# An antibody meets a cupin domain

The target, a cupin domain-containing protein from Flavobacteriales, has just one tryptophan. It sits on a strand at the site explored here, among charged side chains and small hydrophobic patches. The binder is an antibody Fv, with a heavy chain (HC) and a light chain (LC).

Target sequence: MIRYNQLDSLHDSTKSLSVNVLFEGKEGVTRSLQINKDGILAEHITKTDAILICVTGEVVYEDEKNNLKTLKAGDFYKIEPQVKHWVKGIENSQLLLIK

Starting Fv: VH: EVQLQQSGAELVKPGASVKLSCKASGYTFTRYEMHWVKQRPGRGLEWIGRIYILVDNTKYNEKFKSKATLTVDKPSSTAYMQLSSLTSEDSAVYYCAREGRGPPGAMEYWGQGTTLTVSS VL: QAVVTQESALTTSPGETVTLTCRSSTGAVDDDYYWNWVQEKPDHLFTGLIGGTSKRVPGVPARFSGSLIGNKAALTITGAQTEDEAIYFCALWYSSPWVFGGGTKLTVL

Predicted starting complex, target first:
């Protein structure tokens, strides 16, 4: 039986990184991220506050201010605006980025 | 100052194993990925694999996954590569190289290379 | 596995702008593909120049820049100097193995 509304169904499982809009609200956007093992969300900046939530798997968040956080299922991290950051996949992972 | 100091040249017989070392200094060892690269004359460079030291996570070139094993000793800030079942095709210069943070990073700093000679 | 191709040799003169290119057999210009550039000088002296396709390694002279031109990776040296005579390797990354090109020998005359 195929479960309805699954995060992994939003992504091509062969891509090491995949990012899609999950929900666009009136004031913000929630994105679904798939980062597979050894995949990378490359260095970039968010312009606004954002929260990164690990739904399944394991990733490492790091930024230019030397903050480092391993995120497993249920963990989240608030991303500071205008700070360069990146995320590395340790296991196949599904995440939410909420802005 | 970032430095990667590799172990000295090795002369070994076919069928043996060898363990090459790469001692890192001048930075926080666990924050970076360490890569290993093979160079043979006229053959350019071949990527062997890398280890993300913080979480002991390895990735290998498929060509080398039965040949090479990457490990680290965190207290001594030393990366190792073991090469097994050596043949003449394994004769090469081997480098360690540190990838910069902010992936995808450059292979910024390289060790001086270790020459391995496999001879009967 | 991808095959990465580079010019085998290029000649330039001091003060000239020269561009070295790399192409992948897979046409790697999408958001999952990134390029490295590495310089080899005599006696196996390797130095990283560019990562993430366009990010200069700290301490690398500003005359070196990385970019994408069409479906090729490019290393541009604006105002080449005699000390830039070296072999330049590109490497392609995508969660799979890093794949090096064969190297471009740059002569500065």

Every complex here is a computer model, so the binding outcomes are predicted rather than measured. Numbering runs sequentially along each chain, without a standard antibody scheme, and residues with no HC or LC label belong to the target.

At the start, the HC CDR3 loop lies against that tryptophan, Trp86. HC arginines pair with Asp38 and Glu62, HC Glu33 pairs with Lys88, and HC CDR2 covers Val60, Leu68 and Ile90. Each step is compared with the baseline, the best design up to that point.

## HC CDR2 and CDR3

The first step mutates HC Asn57 to Asp, in CDR2, where the asparagine hydrogen-bonds to Lys37 and Asp38. The result is a predicted loss, and the variant has no reliable placement on the target. Aspartate cannot donate hydrogen bonds as the amide does, and its charge probably repels Asp38.

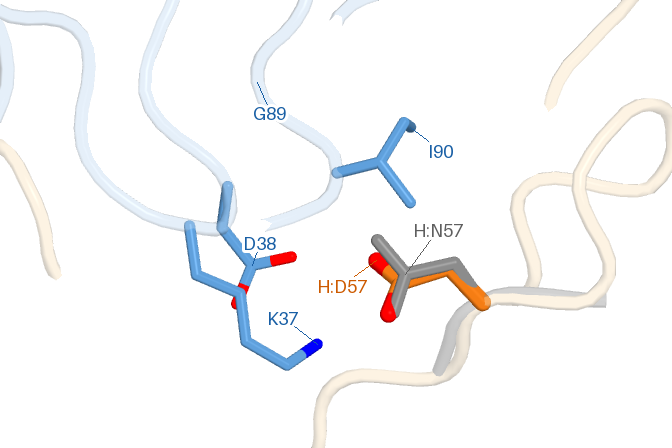
HC Asn57 to Asp, overlaid on the baseline pose near Lys37 and Asp38, with the old side chain gray, the new one orange and target residues blue. The close-ups each come from a single predicted structure, whose polar contacts are dashed; some don't hold up in repeat predictions, and the text doesn't count them.

Next comes HC Arg101 to Tyr. This CDR3 arginine forms a salt bridge with Glu62, hydrogen-bonds to Asn66 and rests against Trp86. Computed binding goes down sharply, leaving the binding geometry uncertain. Tyrosine could in principle lie against a tryptophan, but it offers Glu62 no positive charge, which is the likely problem.

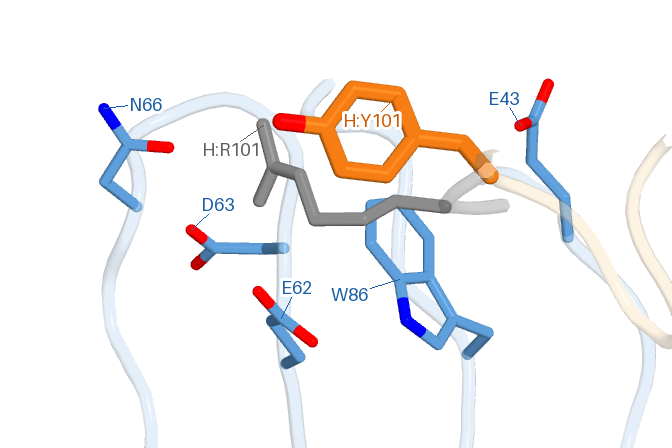
HC Arg101 to Tyr, overlaid on the baseline pose beside Glu62, Asn66 and Trp86.

Back in CDR2, HC Tyr52 to Phe removes the hydroxyl from a ring that lies across Val60, Lys88 and Ile90. The mutation is predicted to be tolerated, with about the same result as the baseline, which stays. Phenylalanine touches the same residues, suggesting that the ring does the work on this largely nonpolar surface.

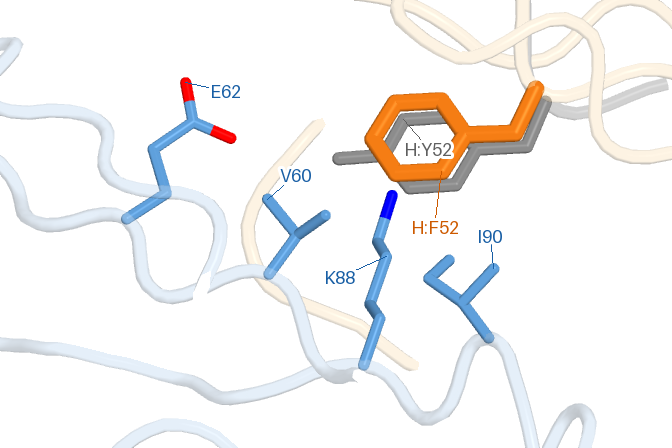
HC Tyr52 to Phe, with Val60, Lys88 and Ile90.

HC Gly102 to Ile adds a branched side chain where CDR3 only grazes Glu43 and Trp86. The modelled interface deteriorates badly, and no dependable arrangement emerges. There may be too little room, or the loop may need a backbone shape that glycine adopts more easily than other residues.

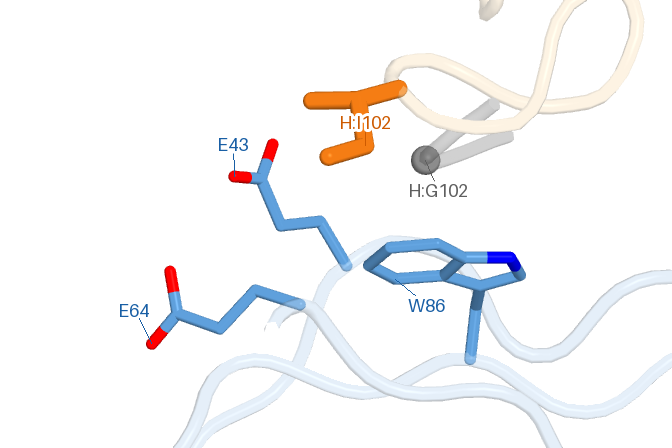
HC Gly102 to Ile, near Glu43 and Trp86.

## Contacts from both chains

The next step combines HC Lys59 to Asn with LC Lys55 to Asn. The HC lysine lies against Asp38 and forms a salt bridge with it, while the LC lysine, in CDR2, pairs with Glu43. Together they bring a large predicted loss, with no trustworthy model of the complex. Removing positive charge opposite these acids is a plausible cause, though neither mutation can be singled out.

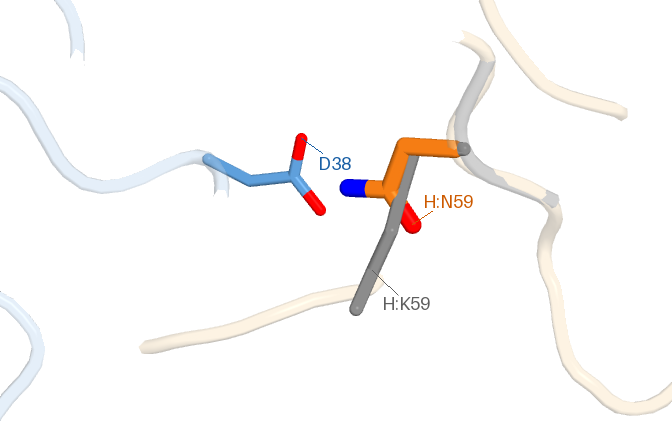
HC Lys59 to Asn, overlaid on the baseline pose next to Asp38.

Another pair joins HC Tyr52 to Trp with HC Arg101 to Tyr. It enlarges the ring over Val60, Lys88 and Ile90 and replaces the arginine that meets Glu62, Asn66 and Trp86. The combination is predicted to be damaging, and its placement is uncertain. HC Tyr101 fares poorly even alone, so this says little about whether tryptophan fits at HC position 52.

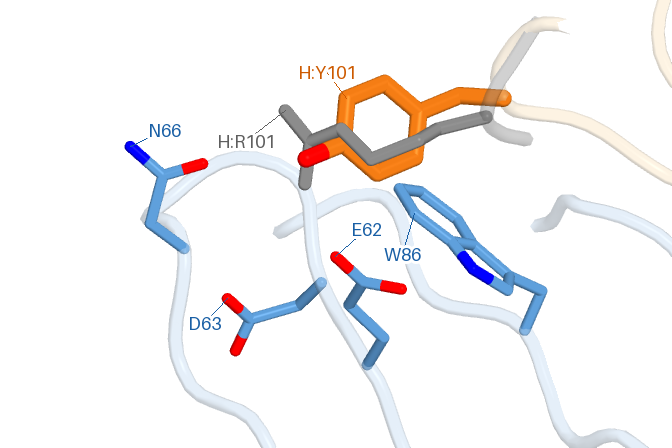
HC Arg101 to Tyr in the double mutant, overlaid on the baseline pose near Glu62, Asn66 and Trp86.

In LC CDR3, the mutation LC Trp93 to Met replaces an indole ring that leans on Ile40. Computed binding goes down steeply, and the Fv finds no convincing position. Methionine is also hydrophobic, but a thin, flexible chain may not substitute for a broad ring, either in covering Ile40 or in supporting nearby loops.

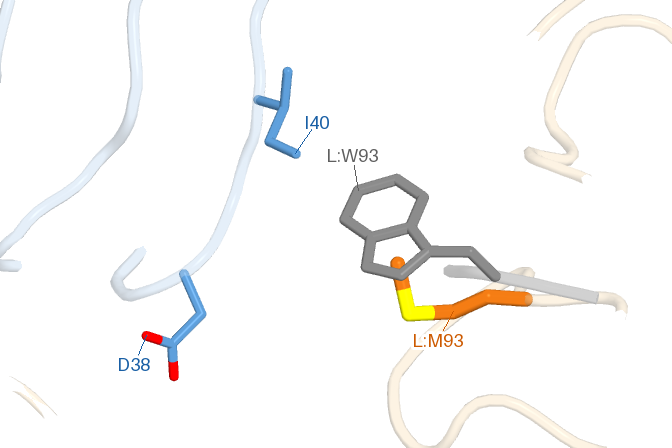
LC Trp93 to Met, overlaid on the baseline pose by Asp38 and Ile40.

## HC CDR3 beside Trp86

HC Arg101 to Lys puts a different basic group against Glu62, Asn66 and Trp86. Predicted binding is essentially unchanged, so the baseline keeps its arginine. Lysine preserves the salt bridge, lies against Glu62 and Trp86, and gives up the Asn66 hydrogen bond. Elsewhere, HC Glu33 settles closer against Lys88. Set beside the tyrosine result, this suggests that a positive charge on a long side chain is what counts.

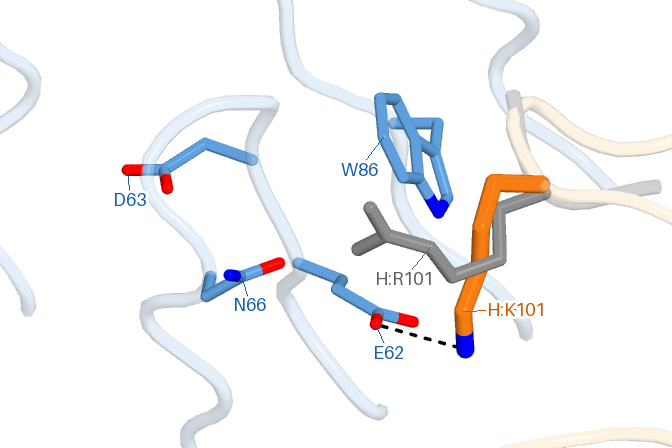
HC Arg101 to Lys, with Glu62, Asn66 and Trp86.

Next door, HC Gly102 to Glu places an acid where the glycine skims Glu43 and Trp86. The predicted loss is large, and the complex is poorly defined. Repulsion from Glu43 could contribute, but uncharged isoleucine also does badly, so crowding or backbone strain is the simpler shared explanation.

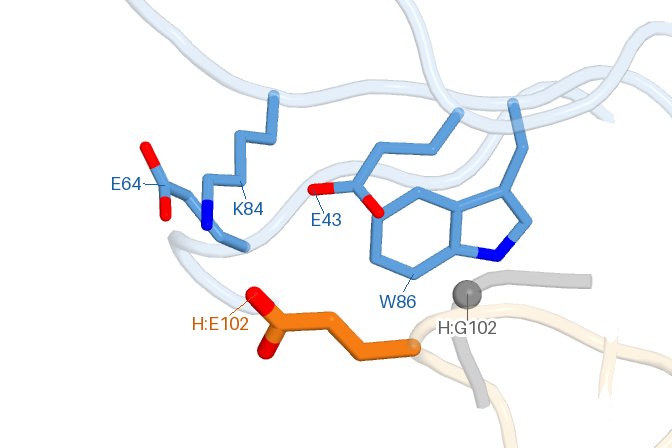
HC Gly102 to Glu, near Glu43, Lys84 and Trp86.

## The LC CDR3 loop

LC Ser95 to Gln lengthens a side chain that only brushes Ser16 and Asp38. The modelled interface fares about as well as before, and the baseline stands. Glutamine reaches far enough to rest on Ser16, but this contact seems to add little.

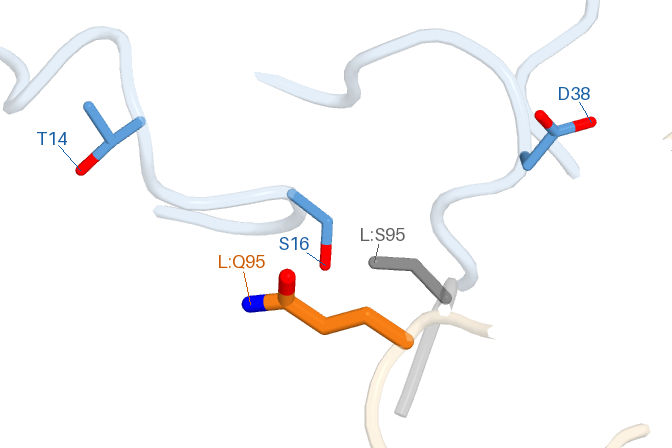
LC Ser95 to Gln, with Thr14, Ser16 and Asp38.

LC Trp98 to Ser shrinks a residue that has no consistent contact with the target. This is a predicted gain, and the variant becomes the baseline. The serine makes no steady contact either, but LC Tyr94 takes over from LC Trp93 against Ile40, and HC Thr58 gains a backbone hydrogen bond to Lys37. The effect looks indirect: this position usually lies near the junction of the two chains, where removing bulk may let the loops resettle.

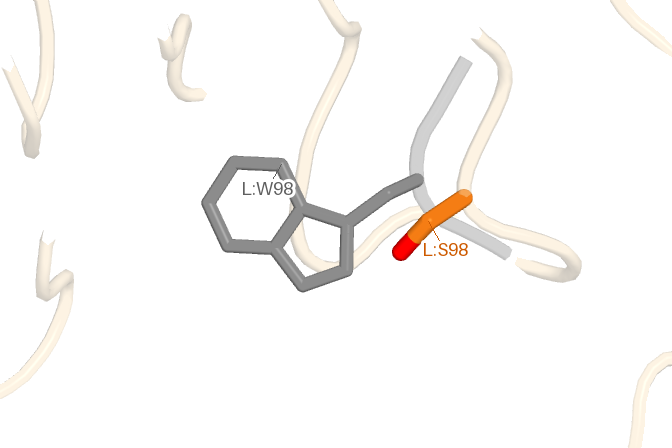
LC Trp98 to Ser, with no target residue close enough to be drawn.

On that new baseline comes LC Ser96 to Gly, at another position without a steady target contact. The mutation is predicted to be severely damaging, and no clear binding arrangement remains. Contacts do not explain this, although glycine might loosen the loop.

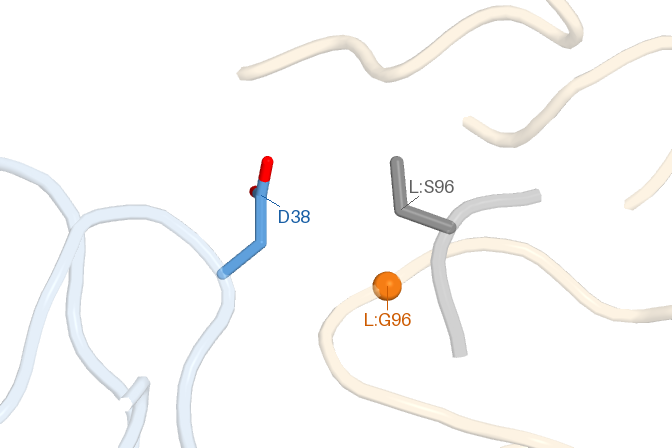
LC Ser96 to Gly, overlaid on the baseline pose near Asp38.

## HC CDR3 facing Glu43

HC Pro103 to His changes a residue that nestles against Ile40, Trp86 and Lys88 and shares a backbone hydrogen bond with Glu43. The modelled interface improves, and the histidine is carried forward.

It lies against Glu43, while the backbone hydrogen bond passes to HC Gly102. LC Tyr34 now meets Ala42, and LC Trp93 returns to Ile40. In exchange, HC Asn57 leaves Ile90, HC Thr58 loses its bond to Lys37, and HC Arg101 loses one to the Asp63 backbone. Histidine's polar ring suits an acidic neighbour, and removing proline's constraint may also let the loop shift, so the benefit could be spread across the interface.

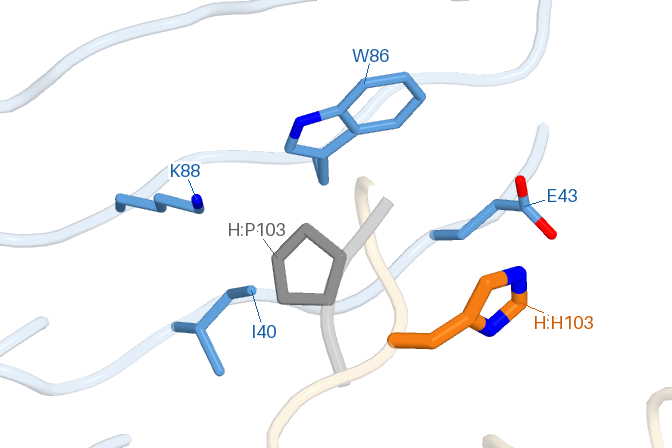
HC Pro103 to His, with Ile40, Glu43, Trp86 and Lys88.

HC Gly102 to Glu is tried again, now that the glycine bonds to Glu43 backbone to backbone. Computed binding goes down heavily once more, with no reliable placement. The rearranged loop apparently still needs glycine's small size or flexibility.

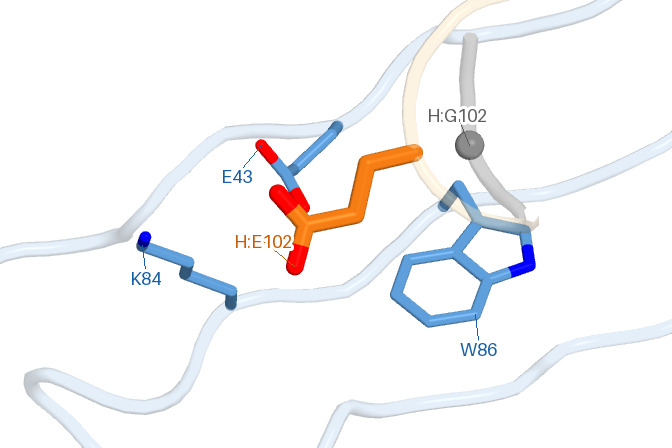
HC Gly102 to Glu, overlaid on the baseline pose beside Glu43, Lys84 and Trp86.

## The LC loops around Ser16 and Asp38

In the current baseline, LC Ser95 hydrogen-bonds to Ser16, and LC Ser95 to Ala removes its hydroxyl. The change is predicted to be neutral and is not kept. Alanine only lightly touches Ser16 and Asp38. The hydrogen bond seems to be worth little, perhaps because water can satisfy the same groups.

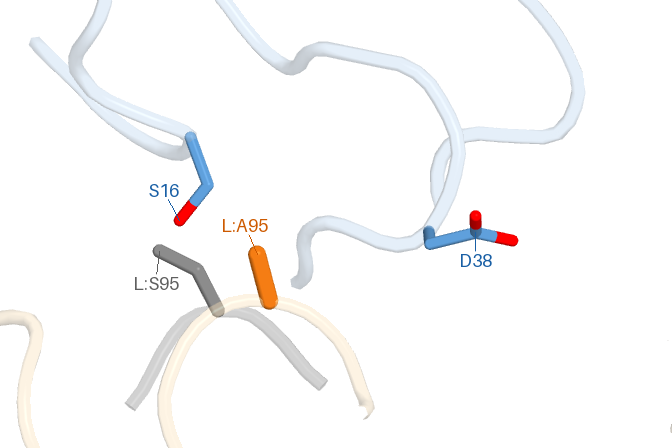
LC Ser95 to Ala, with Ser16 and Asp38.

This step pairs LC Asp30 to Ala, in CDR1, with LC Ser96 to Gly. Neither original residue contacts the target steadily. The pair is predicted to be advantageous and becomes the baseline. The alanine makes no lasting contact and the glycine just grazes Asp38, while the HC Asn57 hydrogen bond to Asp38 and the LC Lys55 salt bridge to Glu43 disappear.

These contacts do not account for the gain. The same glycine did badly earlier, so its effect appears to depend on context, but both LC Ala30 and HC His103 have arrived since then, and the credit cannot be assigned.

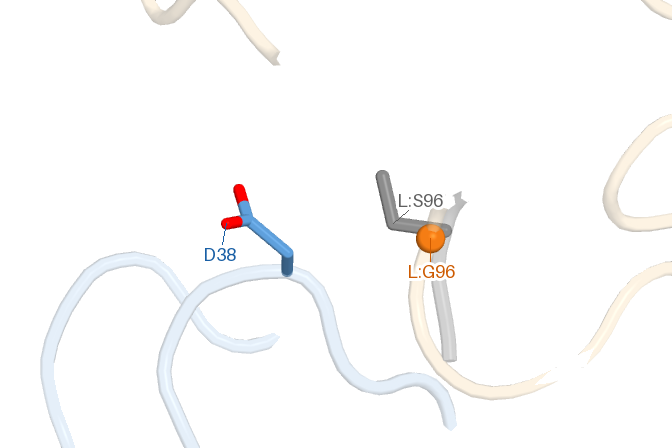
LC Ser96 to Gly in the double mutant, next to Asp38.

## The resulting interface

That last baseline is the best design overall. It carries HC Pro103 to His, LC Asp30 to Ala, LC Ser96 to Gly and LC Trp98 to Ser. Its predicted binding is far better than that of the starting Fv, though confidence in the modelled interface is only moderate.

Final Fv: VH: EVQLQQSGAELVKPGASVKLSCKASGYTFTRYEMHWVKQRPGRGLEWIGRIYILVDNTKYNEKFKSKATLTVDKPSSTAYMQLSSLTSEDSAVYYCAREGRGHPGAMEYWGQGTTLTVSS VL: QAVVTQESALTTSPGETVTLTCRSSTGAVADDYYWNWVQEKPDHLFTGLIGGTSKRVPGVPARFSGSLIGNKAALTITGAQTEDEAIYFCALWYSGPSVFGGGTKLTVL

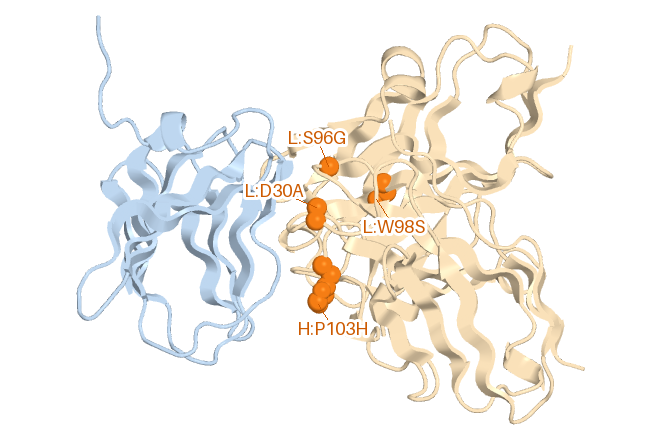
The whole final complex, with the target pale blue, the binder pale orange and side chains that differ from the start as orange spheres.

## What this target wants

The predictions favor complementary charges. HC position 101 needs a long basic side chain, arginine or lysine, to reach Glu62 beside Trp86. HC Arg31 also pairs with Glu62, HC Arg50 with Asp38 and HC Glu33 with Lys88, although those binder positions were never varied.

They also favor cover for the hydrophobic patches: tyrosine or phenylalanine at HC position 52 over Lys88 and Ile90, and tryptophan at LC position 93 on Ile40. The untested HC Leu54 covers Val60 and Leu68, and HC Pro104 meets Ile40 and Ala42. At Glu43, the preferred arrangement is HC Gly102 bonding through its backbone, with HC His103 lying against the glutamate and hydrogen-bonding to it. LC position 95 is permissive, and serine is favored over tryptophan at LC position 98.

The models argue against isoleucine or glutamate at HC position 102, tyrosine at HC 101, aspartate at HC 57, methionine at LC 93, and neutralizing HC Lys59 and LC Lys55 together. Glycine at LC position 96 is favored only in the combination where it was kept, alongside LC Ala30 and HC His103.